# Designing a minibinder against N-acyltransferase YncA

## The starting design and how it sits

Our target was the bacterial N-acyltransferase YncA, an enzyme that transfers acyl groups. Every structure and every binding outcome you will hear about was computed; nothing here was measured in a laboratory.

The target sequence: MAVTIVEMDRALLGEALDVYRYYVENSTATFQISRPTKADMEKLLFFPQEKTEQYRSFALLEDSVFAGYGLVTRFKSREAYDTTAEVTVYLHPRATGKGYGALMLAHLETFARERGMHSLVAQISAENEASCKLFARAGYSLCARYHEVGRKFDRWLDLVCYEKQLD

The starting design, an 82-residue minibinder: RSRAPTFSIDFDGDGSPEAIQELYEEILRAADRGARLITVTYRYSRREAAQARQFARIMEALAPDLERKGVRLVVILATRRQ

Structure prediction before any mutation:
Amino acid sequence: MAVTIVEMDRALLGEALDVYRYYVENSTATFQISRPTKADMEKLLFFPQEKTEQYRSFALLEDSVFAGYGLVTRFKSREAYDTTAEVTVYLHPRATGKGYGALMLAHLETFARERGMHSLVAQISAENEASCKLFARAGYSLCARYHEVGRKFDRWLDLVCYEKQLD
Amino acid sequence: RSRAPTFSIDFDGDGSPEAIQELYEEILRAADRGARLITVTYRYSRREAAQARQFARIMEALAPDLERKGVRLVVILATRRQ
């Protein structure tokens, strides 16, 4: 089978939304609790208030079937942060365990480097072992842990941050 | 850590059968040298979106043969900046 990575297209919005809803409802991979709307997902994927070409969303397809998405997004709003982007990867549950996260992340890094980013940051639920391993194996360093900054499913959640400088 | 050898190709051909054949031969040469993950990047303008989709379908058709030879194919469809 072939793996294709392409810029996100609004035609795939519904499939991306279904993947995100799965993780919202069934995991702590996101701290969102309420069911995302199509409008919420459109904002997450297409950044209507960003006027720069430094940020982008991508789809990963397995033989033309939607398998996940990845994001390069604004890290923080103040201008001194503009050389840093946040990266995010979500895979359809049936597409996990096939190395696709690493393929998407490598692409996100290439895109970010081409856009002049100095640093990438991932913010991950501490209990999301697959995501933590993905970033560690890609050469990211664990740089922060916030204790009990989230609450979902009636339990307290820690957030970890991973970082990588692109030189 | 054990990592499969990789190779990256920037495809700038016109999508003709000749350009596709040359690309396929380049992929096979990389595989003969030991590459097991081959990434092909196709850069296109938005006016060429249909051509980019056709390119991806061609690569999809080639992937089973490459997989039998131990090669994973990754296709990147990237828009050109204006």

The binder met the target mainly through its third strand and second helix. Strand 3 ran along the target's first strand, where the backbones of L73, V75 and L77 hydrogen-bonded with the target's V3 and I5. Greasy side chains filled in around them: L37 and V74 against the target's L103, and I76 against its I5 and H107. On helix 2, E60 and E67 reached the target's S64 and M1. At the edges, R43 made a salt bridge with the target's E114, T79 hydrogen-bonded to its E7, and R81 lay along its R115 despite the matching charge.

## Strand 3 beside H107 and F111

The first variant carried A78→M. A78 sat on strand 3 and had no lasting contact with the target. With this edit, the design was expected to be a much stronger binder, so it became the template. M78 now rested against the target's H107 and F111. The likely reason is that a long, nonpolar side chain covered surface that alanine was too short to reach.

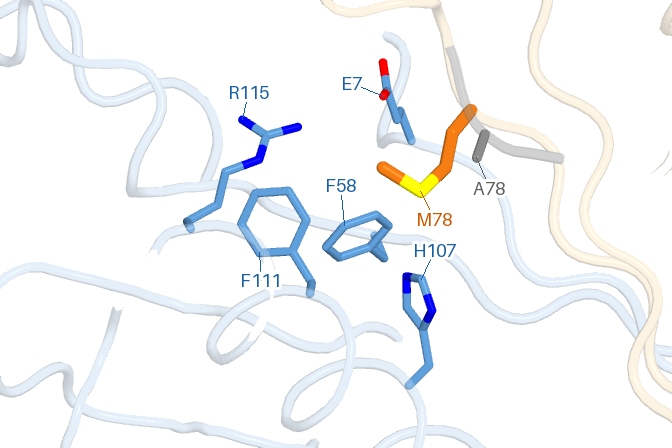
Close-up of A78→M with the target's E7, F58, H107, F111 and R115; the old side chain is gray, the new one orange and the target's residues blue. The close-ups each come from a single predicted structure, whose polar contacts are dashed; the text counts only contacts that most of the models share.

## Helix 2 and the target's first residues

Next came E67→T. E67, on helix 2, hydrogen-bonded through its side chain to the backbone of the target's M1 and lay against that residue. The variant was predicted to bind about as well as the template, which stayed in place. T67 only grazed M1, while L73 regained a backbone hydrogen bond with V3. The contact E67 made probably carried little weight in this model.

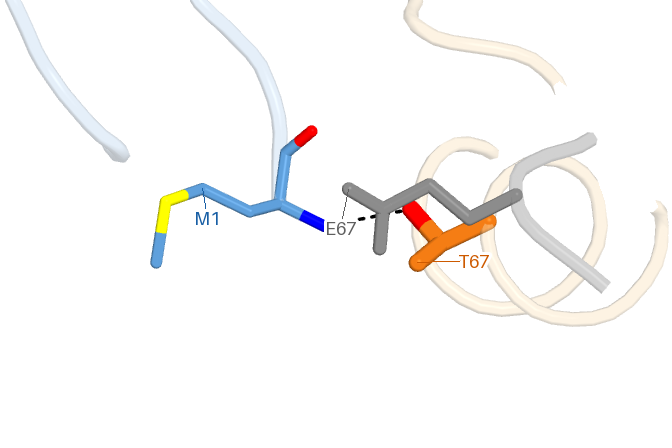
Close-up of E67→T with the target's M1.

One turn earlier on the same helix, A63→M replaced a small residue resting on the target's A2. This was a poorer predicted binder, and the template was kept. M63 still met A2, and R81 even gained a hydrogen bond to the backbone of E114, so the contacts don't explain the loss.

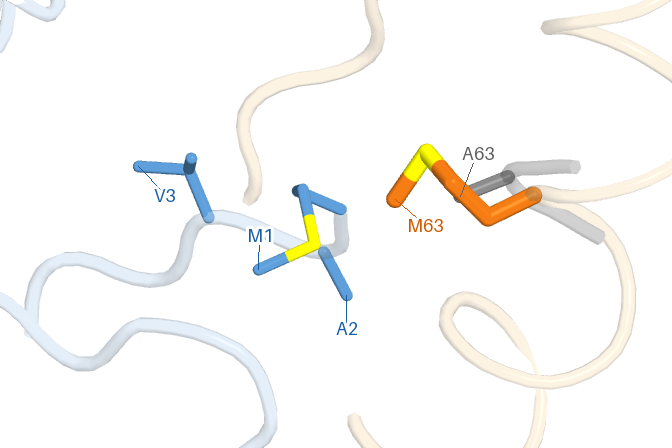
Close-up of A63→M with the target's M1, A2 and V3.

The next variant combined A63→R + R72→W + M78→L. In the template, A63 touched the target's A2, R72 on strand 3 brushed K98, Y100 and L103, and M78 covered H107 and F111. Together the edits were computed to be strongly unfavorable, and none was carried forward. The model gave no trustworthy placement for this variant, so its new contacts can't be read and the blame can't be divided.

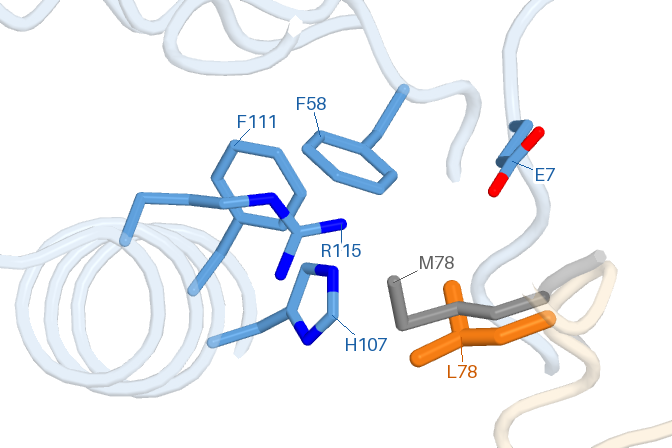
Close-up of M78→L with the target's E7, F58, H107, F111 and R115.

## Loops and strand edges

R3→S changed a loop residue near the binder's start that had no stable contact with the target. The modelled interface neither improved nor deteriorated appreciably, and the template remained. S3 made no stable contact either, which fits a position that lies outside the working interface.

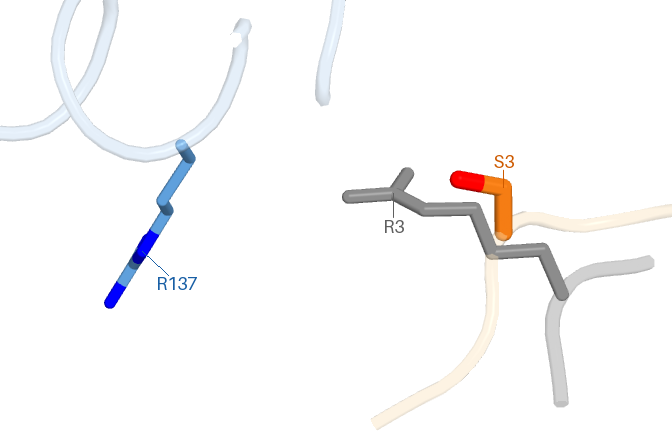
Close-up of R3→S with the target's R137.

Then came L37→A + E67→F + L77→M. L37, on strand 2, covered the target's L103; E67 held the backbone of M1; L77, on strand 3, touched T4 and V6 and paired with I5 through its backbone. The modelled interface deteriorated badly, and the template stood. A37 lost L103, F67 only skimmed M1, and M77 kept I5 and V6 but let go of T4. E60 also lost its packing against A2 and D63. Less nonpolar contact is a plausible cause, though the three edits can't be separated.

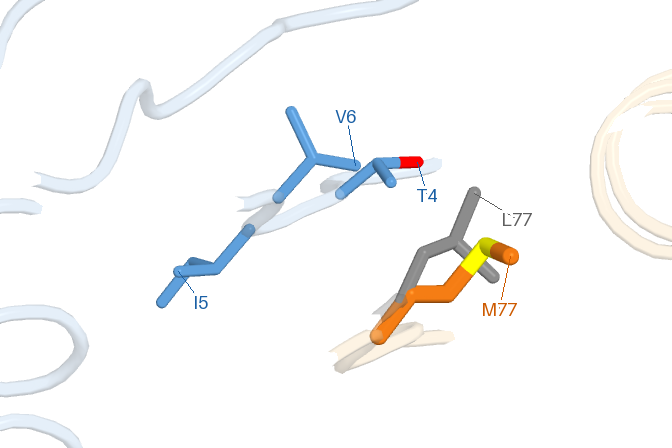
Close-up of L77→M with the target's T4, I5 and V6.

R81→A tested the loop after strand 3, where R81 lay along the target's R115, like charge beside like charge. Trimming it gave a weaker predicted binder, and the template was retained. A81 scarcely reached R115, and E60 and I76 lost contacts elsewhere. It seems the long side chain's packing was worth more than the relief from repulsion.

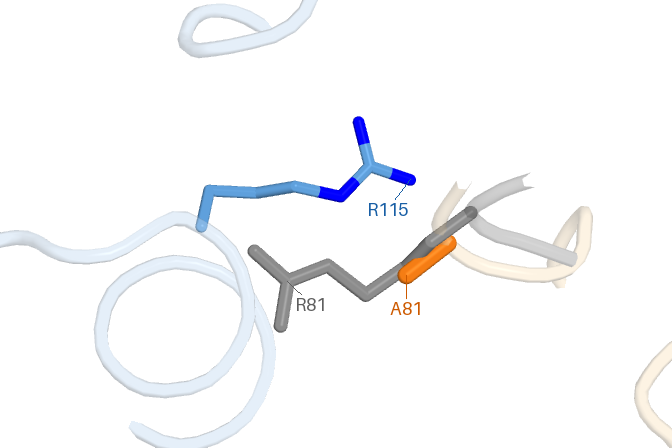
Close-up of R81→A with the target's R115, the old binder laid onto the new pose.

## Helix 2 and strand 3 together

The next variant joined E60→Q + A63→L + V74→A. E60 hydrogen-bonded to the target's S64 and sat against A2 and D63, A63 touched A2, and V74 on strand 3 met V3 and L103. The combination was expected to be a far weaker binder, and the template was unchanged. Q60 lost S64 and kept only a light touch on A2; L63 still met A2; A74 held L103 but not V3. Lost polar and nonpolar contacts may both have contributed, with no way to rank them.

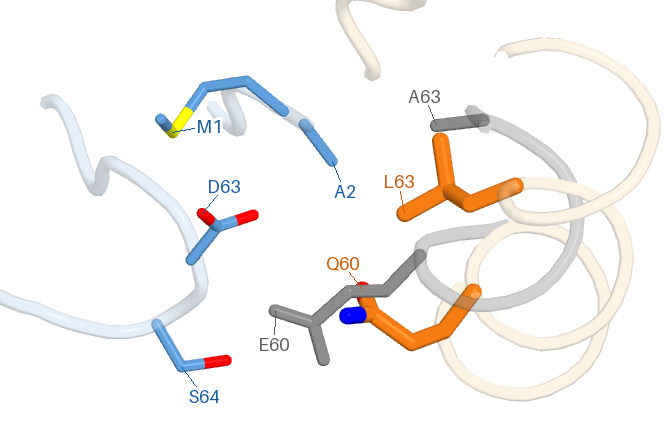
Close-up of E60→Q and A63→L with the target's M1, A2, D63 and S64.

I76→L was a single edit in the middle of strand 3, where I76 sat against the target's I5 and H107. It was a much poorer predicted binder, and isoleucine stayed in the template. L76 kept I5 but lost H107. Since both residues are equally greasy in character, side-chain shape probably mattered here more than polarity.

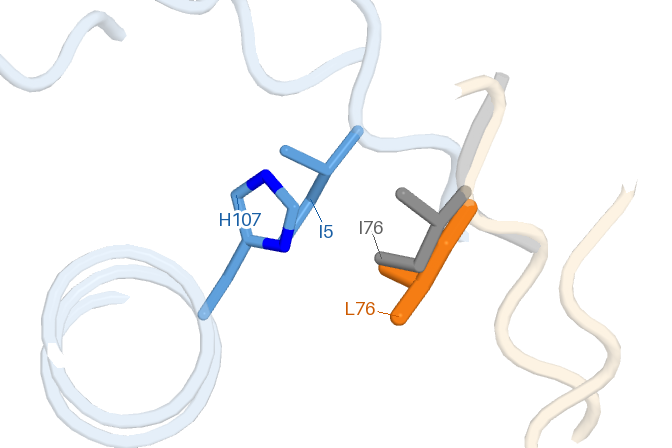
Close-up of I76→L with the target's I5 and H107.

## The E7 corner and the end of strand 3

A49→K + T79→P came next. A49, on helix 2, had no steady partner, while T79, near the end of strand 3, hydrogen-bonded to the target's E7 through both side chain and backbone. The pair was computed to be favorable and became the new template. P79 covered E7 and F58, and its backbone now hydrogen-bonded to R115. K49 came lightly up to E7, Y44 gained a hydrogen bond to it, and M78 reached T110. Nonpolar proline against F58 may have helped, but the edits weren't tested apart.

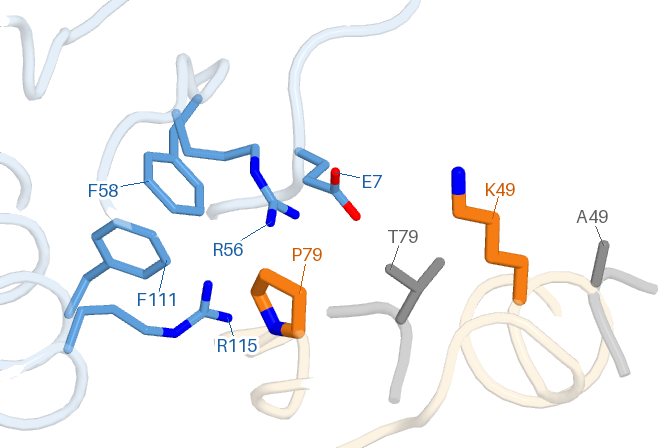
Close-up of T79→P and A49→K with the target's E7, R56, F58, F111 and R115.

The following variant held V71→A + R72→L + V75→I. V71 sat in a loop away from the target, R72 at the start of strand 3 just touched M1, and V75 paired with V3 and I5 and covered T4. The modelled interface improved, and all three edits entered the template. L72 now lay against M1 and V3, I75 kept its predecessor's contacts, and A71 still touched nothing. Exchanging a charged side chain for a greasy one beside M1 and V3 is a reasonable, though not isolated, explanation.

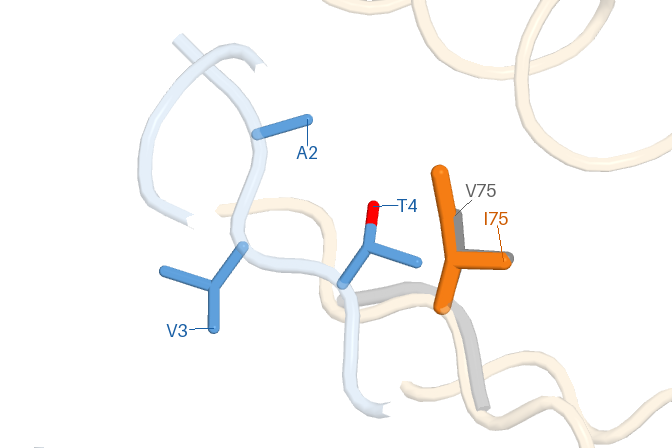
Close-up of V75→I with the target's A2, V3 and T4.

## Back to H107, F58 and E7

G13→D + M78→F + P79→T followed. G13 was a loop residue without target contact, M78 covered the target's H107, T110 and F111, and P79 covered E7 and F58. This variant was a poorer predicted binder, so the template held. F78 traded T110 for E114, and T79 hydrogen-bonded to E7 but lost F58 and R115. K49 gained a salt bridge with D9, evidently not enough to compensate.

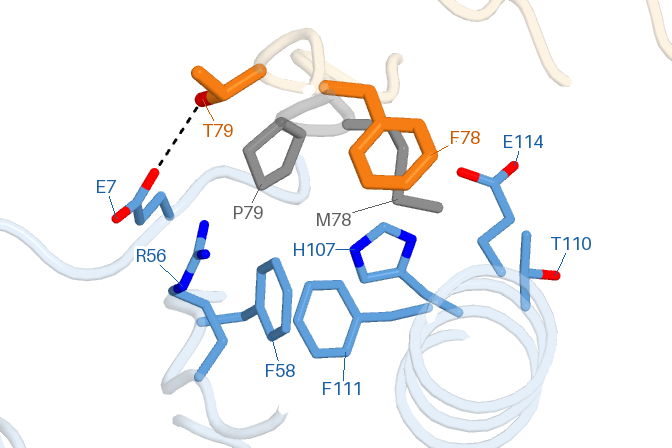
Close-up of M78→F and P79→T with the target's E7, R56, F58, H107, T110, F111 and E114.

With I75→H + M78→S, both edits fell on strand 3: I75 against the target's T4, M78 in its pocket of H107, T110 and F111. The variant was expected to bind far more weakly, and the template stayed. H75 kept its backbone pairing and added a hydrogen bond to T4, while S78 made only slight contact with F58, H107 and F111. Serine is probably too small and polar for that greasy patch, although histidine's share is unknown.

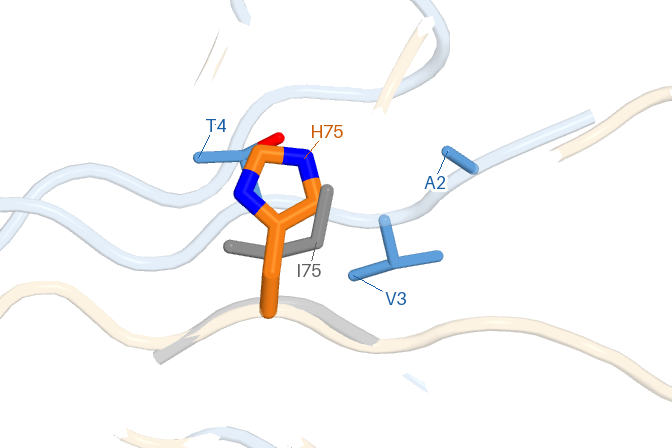
Close-up of I75→H with the target's A2, V3 and T4.

A56→T + E60→T + P79→Y altered helix 2 twice and strand 3 once. A56 only brushed the target's T4, E60 hydrogen-bonded to T4 and S64, and P79 covered E7 and F58. Together they were computed to be markedly unfavorable, and the template was kept. T60 lost both hydrogen bonds, and Y79 lost F58, keeping only a backbone hydrogen bond to E7. R81 gained a salt bridge with E7, yet the lost contacts seem to have outweighed it.

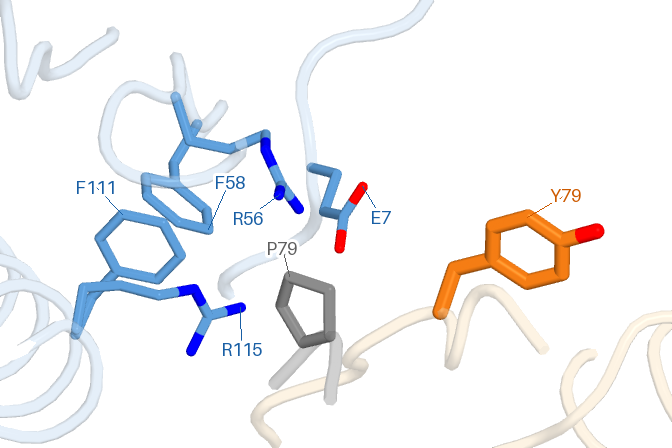
Close-up of P79→Y with the target's E7, R56, F58, F111 and R115.

E60→S + L73→I + P79→L revisited two of those positions and added L73, which touched the target's A2 and paired with V3. Predicted binding came out weaker, and the template did not change. I73 kept both of its contacts, S60 lost its hydrogen bonds to T4 and S64, and L79 held E7 but not F58. Serine's shorter side chain may have cost the polar contacts, but the three edits remain entangled.

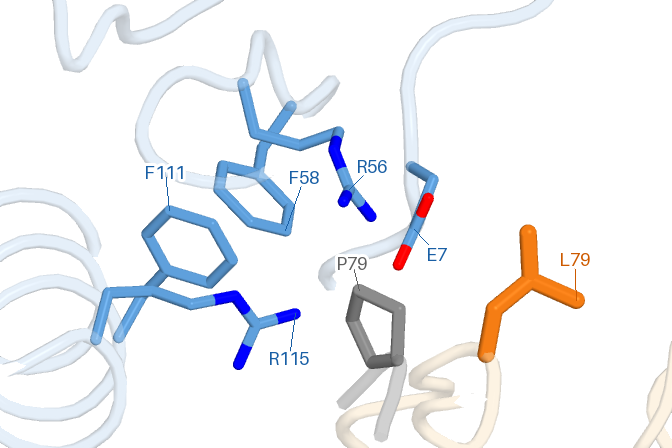
Close-up of P79→L with the target's E7, R56, F58, F111 and R115.

E60→P + P79→L kept the same leucine and put proline into helix 2, where E60 had held T4 and S64. The modelled interface deteriorated sharply, and the template stood. P60 rested on A2 without any hydrogen bond, and L79 kept only its backbone bond to E7. Proline tends to disturb helices, which could have added to the loss.

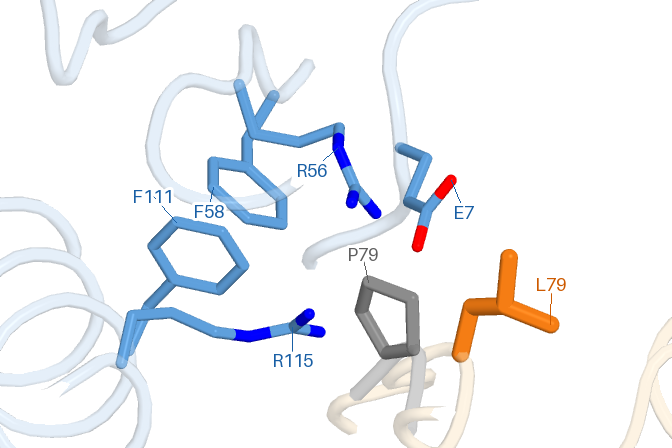
Close-up of P79→L with the target's E7, R56, F58, F111 and R115.

## The design that came through

The best design was the template that had taken up A78→M, then A49→K + T79→P, then V71→A + R72→L + V75→I. It was predicted to bind far more strongly than the starting design.

The final design: RSRAPTFSIDFDGDGSPEAIQELYEEILRAADRGARLITVTYRYSRREKAQARQFARIMEALAPDLERKGALLVIILMPRRQ

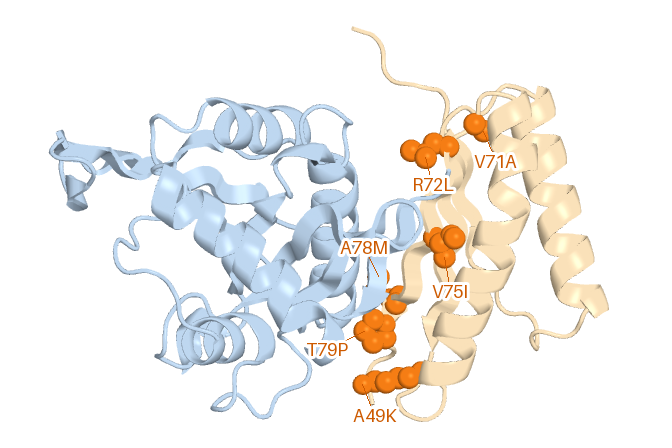
The whole final complex, with the target pale blue, the binder pale orange, and the side chains that differ from the start shown as orange spheres.

## What this target wants from a binder

The predictions favored a greasy strand 3 laid along the target's first strand. Position 78 had the clearest lesson: methionine alone brought a large gain over alanine beside H107 and F111, and variants with leucine, phenylalanine or serine there all fell, though always alongside other edits. Position 76 favored isoleucine, since leucine alone cost a great deal. Leucine at 72 and isoleucine at 75 arrived in a favorable group, so their separate worth is unproven. Proline at 79 did too; threonine, tyrosine and leucine there later appeared only in losing combinations.

On helix 2, position 63 favored a small alanine, as methionine alone weakened the prediction. Glutamate at 60 looked worth keeping for its polar contacts with T4 and S64, but its replacements were never tried alone. Position 67 tolerated threonine. At the edge, R81 favored its long side chain even beside R115, and R43's salt bridge with E114 was never tested.

What the predictions advise against is trimming the greasy contacts, crowding A2, or assuming that a new hydrogen bond or salt bridge will repay lost packing. Whether any of these designs really binds is still unknown.